Target, a bacterial polyketide cyclase: MPDLTITRVFDAPRELVFAAWIDPDQLASWLGPHGYTGSAVTLATRPGGAWRACIRSPDGDEHWMHGVYREITAPARLVFTFVWDTEGDLRTETLVTIDFADFDGKTEMTFVQTGFPTPADRDGHHDGWTSSFADLTGFIHHRREEDR

Starting minibinder, 71 residues: PKTFFERLKIAYERLEEKTKPPDQFFGRHKLKSIIRVIERKGIYSPDIPPEDREKIREYLRKAERLLRKLE

A model of the two together, with the target as the first chain:
């Protein structure tokens, strides 16, 4: 079954980590593998609301994605569909489920994405998210220091 | 504006250069997308110059081998 799960601990309260996902300016600051630039983030942050974003690779290619929120239970849980904008009818709709648990004053984020057609597609997303979440760690740390 | 052959060639060559797994993922995705578009149109489409037909066939074979190698 080609699902992926990533669990990561952030040294910040859940409200801060959750906000990084639902604030368009924050999301644009960290989204994408290291070296990619997030932009054009639009988020209708309610169940049934649409979201859309772009990441630009270092060589200038744009990669657009979109989906629909299914559940938003701040600061504990976020569920949304995820689709890459494609030519050639290569659409694959996946489902992202993120749980944010309090973990000794920190946040344990459990990220699950389901619906991949192949293990290779799952592994590619795993690699991309792993790289992106490393940048999220740096973003969260910076945000925490600014709030002091 | 780029022809379909030029788009195929660029996507192939960029993917061939990539070494980091996330870059390879996006490169494979881009290459597969242009291959699918070309396959649906067919190389005899009015949108494809006749002089590009054999070059497209060659690059489709190269792309298939590269994608197989990287999976």
């Amino acid at each position: 079954m080609p699902d992926l799960t990533i669990t990561r601990v952030f040294d910040a309260p859940r409200e801060l980590v959750f906000a990084a996902w639902i604030d368009p300016d924050q999301l644009a600051s960290w989204l994408g593998p290291h070296g990619y630039t997030g932009s054009a983030v639009t988020l209708a942050t309610r169940p049934g609301g649409a979201w859309r974003a772009c990441i630009r690779s270092p060589d200038g290619d744009e990669h657009w994605m979109h989906g629909v929120y299914r559940e938003i239970t701040a600061p504990a849980r976020l569920v949304f569909t995820f689709v890459w904008d494609t030519e050639g009818d290569l659409r694959t709709e996946t489902l992202v489920t993120i749980d944010f648990a309090d973990f000794d004053g920190k946040t344990e984020m459990t990220f699950v994405q389901t619906g991949f057609p192949t293990p290779a597609d799952r592994d590619g997303h795993h690699d991309g998210w792993t790289s992106s979440f490393a940048d999220l760690t740096g973003f969260i740390h910076h945000r925490r220091e600014e709030d002091r | 504006p780029k022809t379909f052959f030029e788009r195929l060639k660029i996507a192939y060559e960029r993917l061939e250069e990539k070494t980091k797994p996330p870059d390879q993922f996006f490169g494979r995705h881009k290459l597969k997308s242009i291959i699918r578009v070309i396959e649906r149109k067919g190389i005899y489409s009015p949108d494809i110059p006749p002089e590009d037909r054999e070059k497209i066939r060659e690059y489709l074979r190269k792309a298939e081998r590269l994608l197989r190698k990287l999976e």

The target site combines a largely nonpolar patch (Pro33, Tyr36, Ile55, His63, Trp84), a helix spanning Ala120 to Gly128, and acidic stretches around Asp59 and Asp89. The binder meets it mainly with helix 2, while helix 1 and the following loop add salt bridges. All structures and outcomes here are computed, with no assay behind them.

Problem: Is the K32R variant a stronger binder?

Solution: No, it is predicted to bind about as well. On helix 2, Lys32 has no steady partner, and arginine only grazes target Ala120. The starting design remains the current lead.

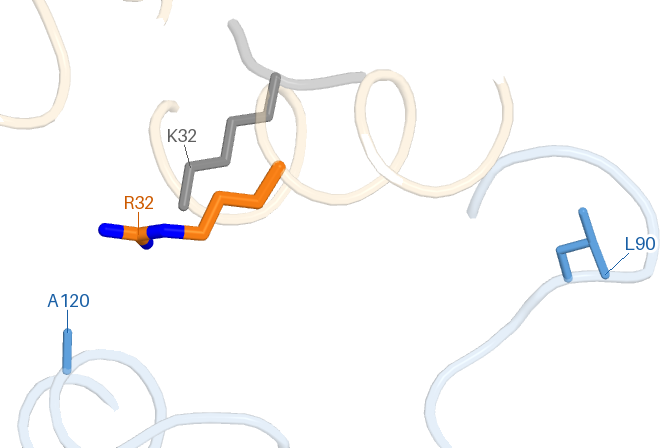
K32R, with the old side chain gray, the new one orange, and target Leu90 and Ala120 blue. Each close-up shows one of several predicted models, with close polar atoms joined by dashes; the description keeps to bonds found in a majority of the models.

Problem: Say we engineer P22K into the binder. Gain, loss, or no real change?

Solution: A predicted loss. Pro22, early in helix 2, rests against target Pro33, whereas the lysine variant finds no reliable pose. A flexible, charged side chain may suit that nonpolar neighbor poorly.

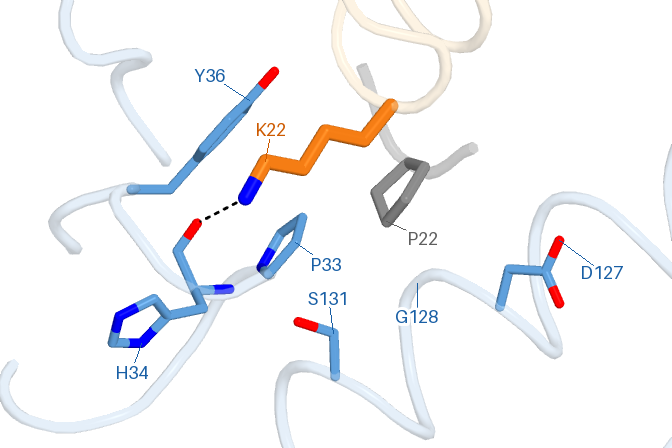
P22K, with target Pro33, Tyr36 and Asp127.

Problem: What happens to binding when the binder carries F26L?

Solution: It probably improves. Like phenylalanine, leucine at this helix 2 position touches target Tyr36, His63 and Trp84, but it trades Ile55 for Pro33. Binder Arg14 and Lys30 gain hydrogen bonds to the target backbone at Asp59 and Glu62, respectively, so the smaller side chain may let the binder settle better. F26L joins the current lead.

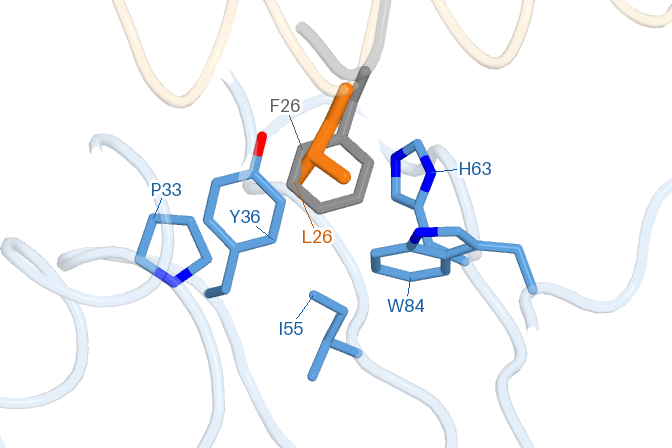
F26L, with target Pro33, Tyr36, Ile55, His63 and Trp84.

Problem: Does D23R make a stronger binder?

Solution: No, it is predicted to be far weaker. Asp23 on helix 2 hydrogen-bonds to target Tyr36, and with arginine no convincing complex forms. A long hydrogen-bond donor is probably a poor substitute for a short acceptor.

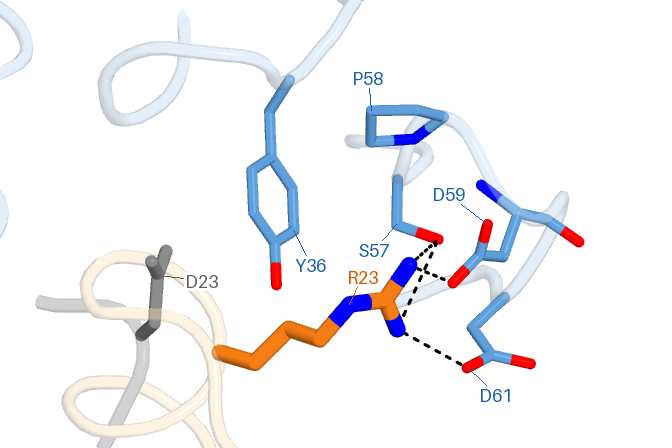
D23R, with target Tyr36, Asp59 and Asp61.

Problem: Suppose we introduce S33N. Gain, loss, or no real change?

Solution: A large predicted loss. Ser33 on helix 2 hydrogen-bonds to the backbone of target Glu87. Asparagine may not fit that geometry, though the variant's placement is too uncertain to tell.

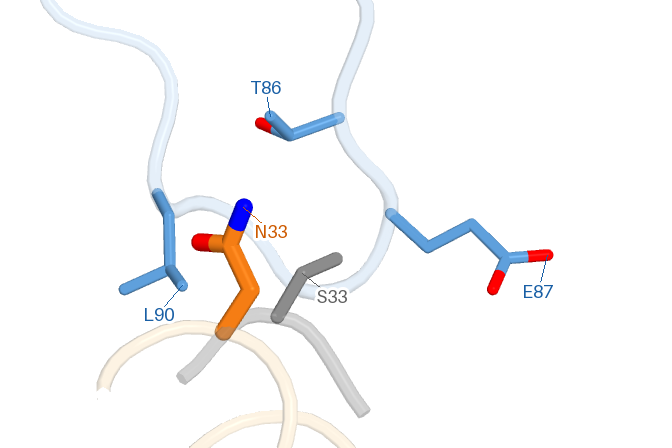
S33N overlaid on the earlier pose, with target Thr86, Glu87 and Leu90.

Problem: How does binding respond to H29W?

Solution: It probably deteriorates sharply. His29, midway along helix 2, lies against target Trp84 and Thr86. The tryptophan variant has no dependable pose, perhaps because its double ring needs too much room.

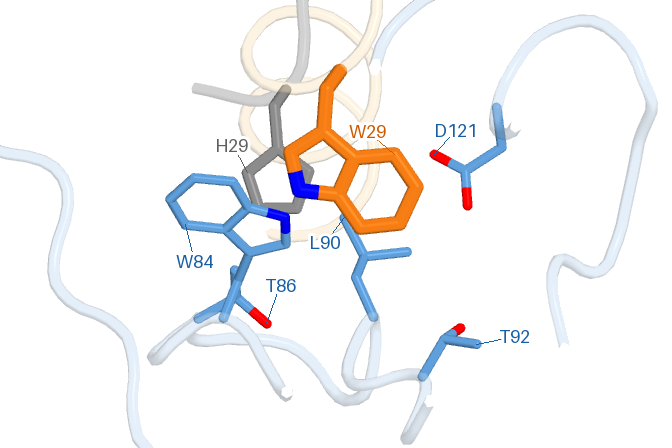
H29W overlaid on the earlier pose, with target Trp84, Thr86 and Leu90.

Problem: Is the R40K variant a stronger binder?

Solution: No, modelled binding is about the same. Either residue reaches from helix 2 to form a salt bridge with target Asp89, so the two positive groups seem interchangeable here. Arg40 stays.

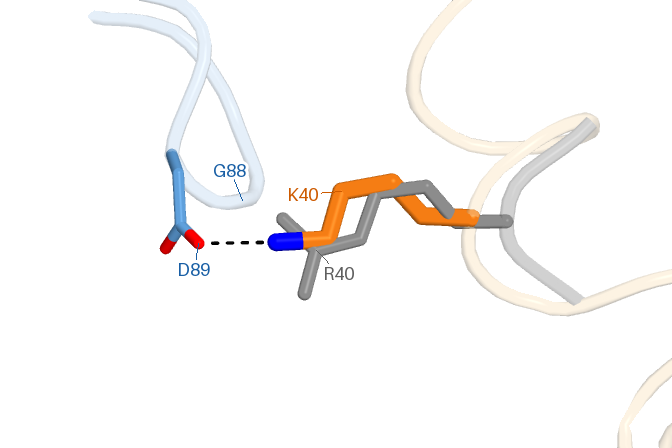
R40K, with target Gly88 and Asp89.

Problem: Say we build in H29L. Gain, loss, or no real change?

Solution: A large predicted gain. Histidine touches target Trp84 and Thr86, and leucine only Trp84, so the contacts alone don't explain it. Leucine may offer that ring a nonpolar partner without tryptophan's bulk or the cost of burying histidine's polar nitrogens. The current lead now carries F26L/H29L.

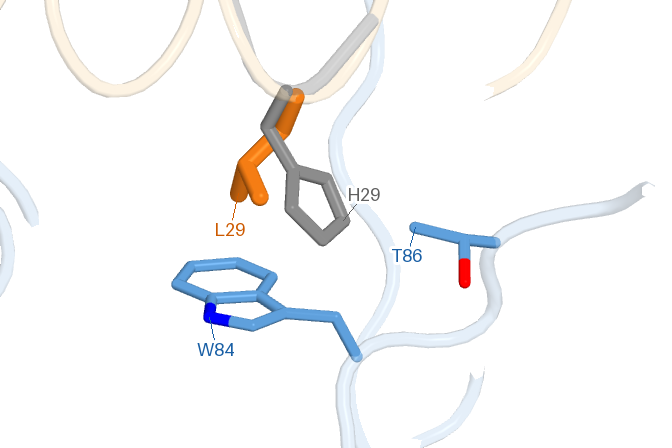
H29L, with target Trp84 and Thr86.

Problem: What happens when the binder carries K30N/R36T?

Solution: Binding probably deteriorates. On helix 2, Lys30 touches target Asp61 and His63 and bonds to the Glu62 backbone, while asparagine just hydrogen-bonds to His63. Binder Arg36 contacts target Gly88 and Leu90 and forms a salt bridge with Asp89, while threonine simply leans on Glu87 and Gly88. Removing positive charge beside acidic residues plausibly hurts, but neither mutation can be blamed alone.

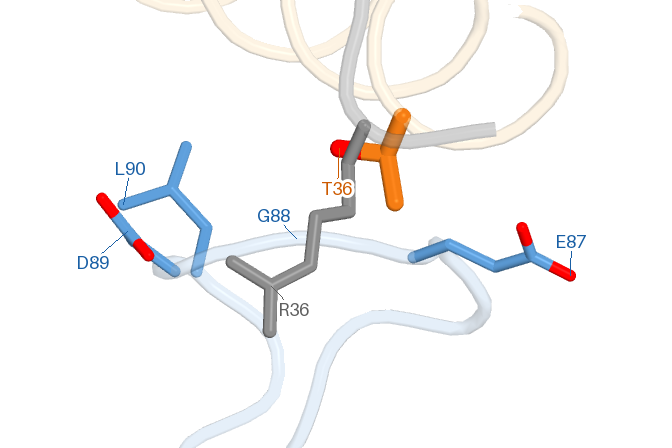
R36T, with target Glu87, Gly88, Asp89 and Leu90.

Problem: Does F25I strengthen binding?

Solution: No, predicted binding is far weaker. Phe25 on helix 2 lies over target Gly124 and His125, and the isoleucine variant cannot be placed reliably. A flat ring may cover the shallow surface at a glycine better than a branched chain.

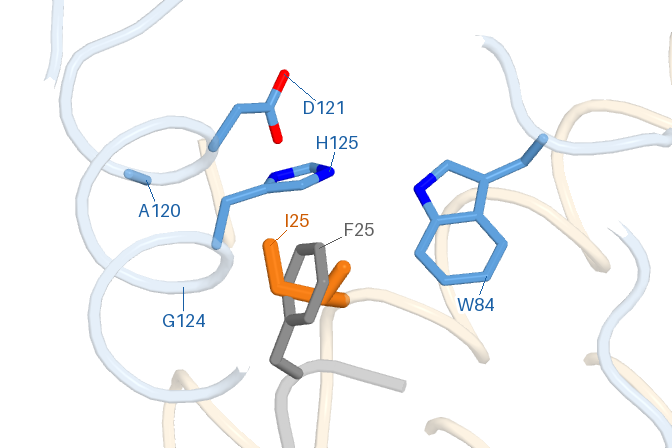
F25I, with target Trp84, Gly124 and His125.

Problem: Suppose we make F25H. Gain, loss, or no real change?

Solution: A large computed loss. Phenylalanine's fit against target Gly124 and His125 gives way to an uncertain pose. Histidine is flat too, but smaller and more polar, suggesting that a ring alone is not enough.

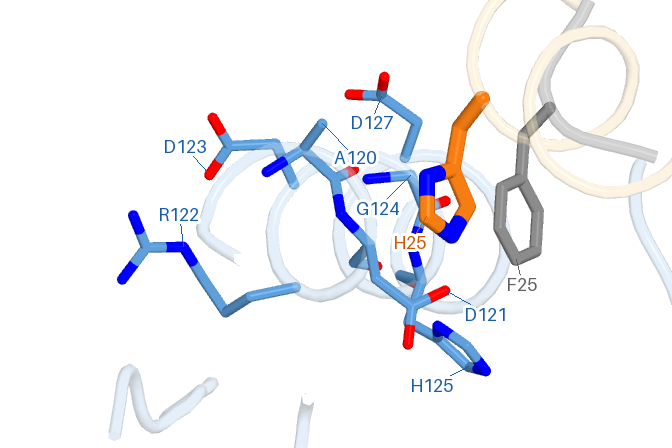
F25H overlaid on the earlier pose, with target Asp121, Gly124 and His125.

Problem: What does P22F/S33E do to binding?

Solution: Binding probably improves. In the current lead, Pro22 touches target Pro33, Asp127 and Ser131. Phenylalanine spreads across target Pro33, Tyr36, Ile55, Trp84, Gly124, Asp127 and Gly128, and its backbone hydrogen-bonds to Asp127. Binder Glu33 exchanges serine's bond to target Glu87 for packing against Thr86 and Leu90.

Nearby, binder Phe25 shifts from target Gly124 toward Asp121, which also gains a salt bridge from binder Arg28. Binder Arg7 loses its bridge to target Glu87. The new ring's reach is a tempting explanation, but the mutations arrive together, and both enter the current lead.

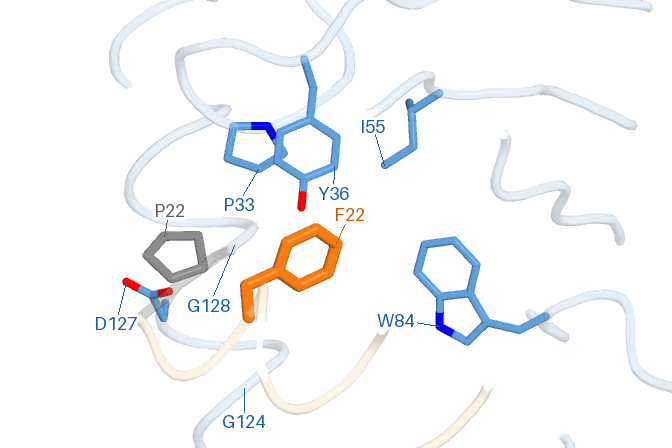
P22F, with target Pro33, Tyr36, Ile55, Trp84 and Asp127.

Problem: Is the F25W variant a stronger binder?

Solution: No, it is expected to be far weaker. Tryptophan keeps target Asp121 and His125 but swaps Trp84 for Gly124. Although new salt bridges appear elsewhere, binder Phe22 loses its bond to target Asp127, and Arg28 its bridge to Asp121. The larger ring may unseat its neighbors.

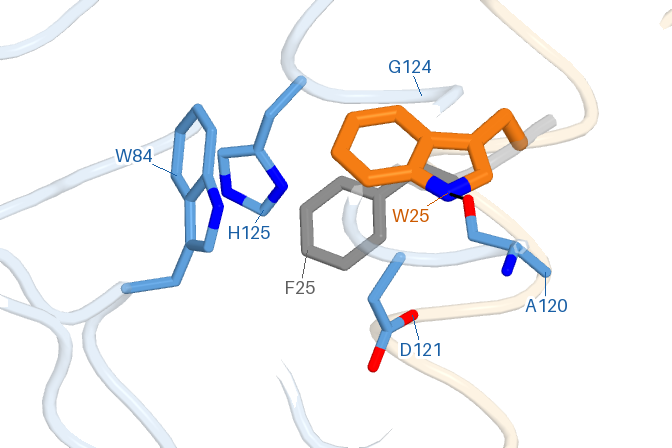
F25W, with target Trp84, Asp121, Gly124 and His125.

Problem: Say we engineer in D23L. Gain, loss, or no real change?

Solution: A predicted loss. Leucine still touches target Tyr36 but cannot make aspartate's hydrogen bond, and binder Lys18 loses its salt bridge to target Asp59. Together with D23R, this suggests the position needs an acceptor.

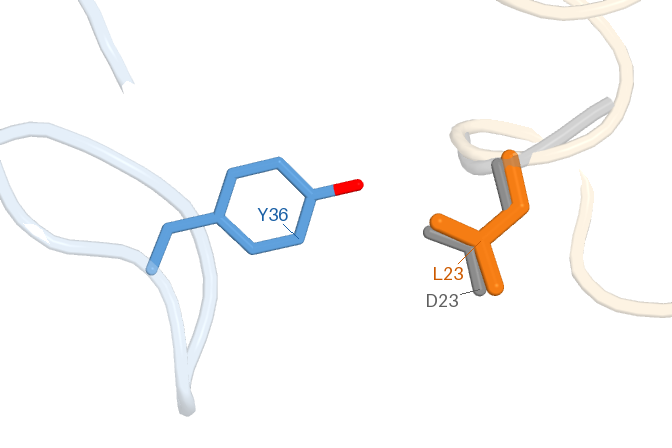
D23L, with target Tyr36.

Problem: What happens when the current lead carries K32R?

Solution: Binding probably stays level. Lys32 now rests on target Leu90, which arginine merely brushes. Other contacts come and go with no apparent net benefit, so lysine stays.

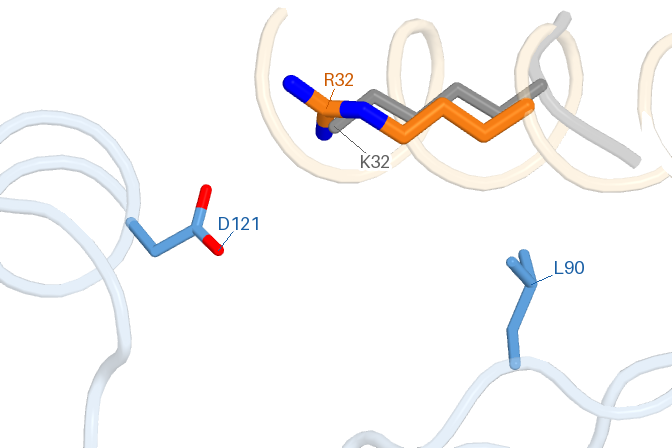
K32R, with target Leu90 and Asp121.

Problem: Does R14I make a stronger binder?

Solution: No, it is predicted to bind about as well. Arg14 on helix 1 forms salt bridges with target Asp59 and Asp61, while isoleucine scarcely reaches Asp61. Those bridges may be worth little, or a restored one from binder Arg7 to target Glu87 may compensate. Arg14 is kept.

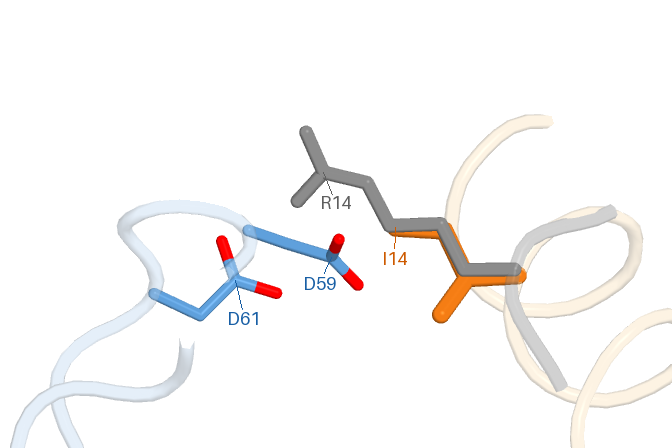
R14I, with target Asp59 and Asp61.

Problem: Suppose we introduce F22L. Gain, loss, or no real change?

Solution: A modelled loss. Leucine keeps the backbone bond to target Asp127 and contact with Pro33, Gly124 and Gly128, but falls short of Tyr36, Ile55 and Trp84. Phenylalanine's reach into that patch therefore appears to matter.

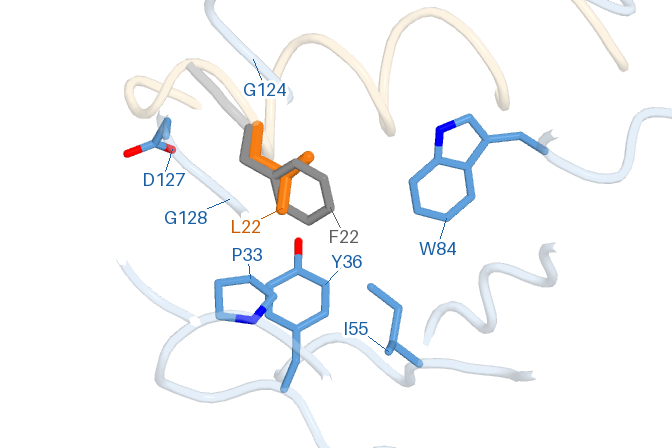
F22L, with target Pro33, Tyr36, Ile55, Trp84 and Asp127.

Problem: How does binding respond to P21H?

Solution: It probably deteriorates sharply. Pro21 starts helix 2 against target Asp127, and the histidine variant yields no trustworthy pose. Proline's compact, rigid ring may help position this end of the helix.

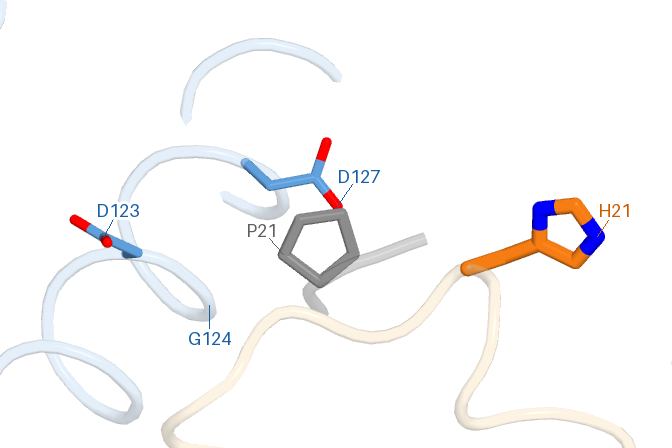
P21H overlaid on the earlier pose, with target Asp123, Gly124 and Asp127.

The best design overall carries P22F/F26L/H29L/S33E and is predicted to bind far better than the start, with a confidently modelled interface.

Its sequence: PKTFFERLKIAYERLEEKTKPFDQFLGRLKLKEIIRVIERKGIYSPDIPPEDREKIREYLRKAERLLRKLE

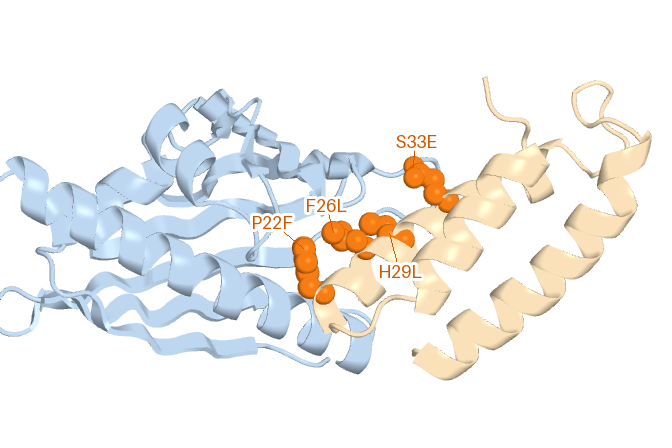
The final complex, with the target pale blue, the binder pale orange, and the side chains of P22F/F26L/H29L/S33E as orange spheres.

For this target, the predictions favor a closely fitted nonpolar face on binder helix 2, gathered around target Trp84: phenylalanine at 22 and 25, and leucine at 26 and 29. Around that face, they favor proline at binder position 21 and aspartate at 23 to hydrogen-bond with target Tyr36. Binder Glu33 is supported only alongside Phe22, and Lys30 and Arg36 are best retained as a pair. Binder positions 32 and 40 accept lysine or arginine, and 14 tolerates isoleucine.

The predictions argue against tryptophan at binder positions 25 or 29, isoleucine or histidine at 25, lysine or leucine at 22, histidine at 21, asparagine at 33, and giving up the hydrogen bond at 23.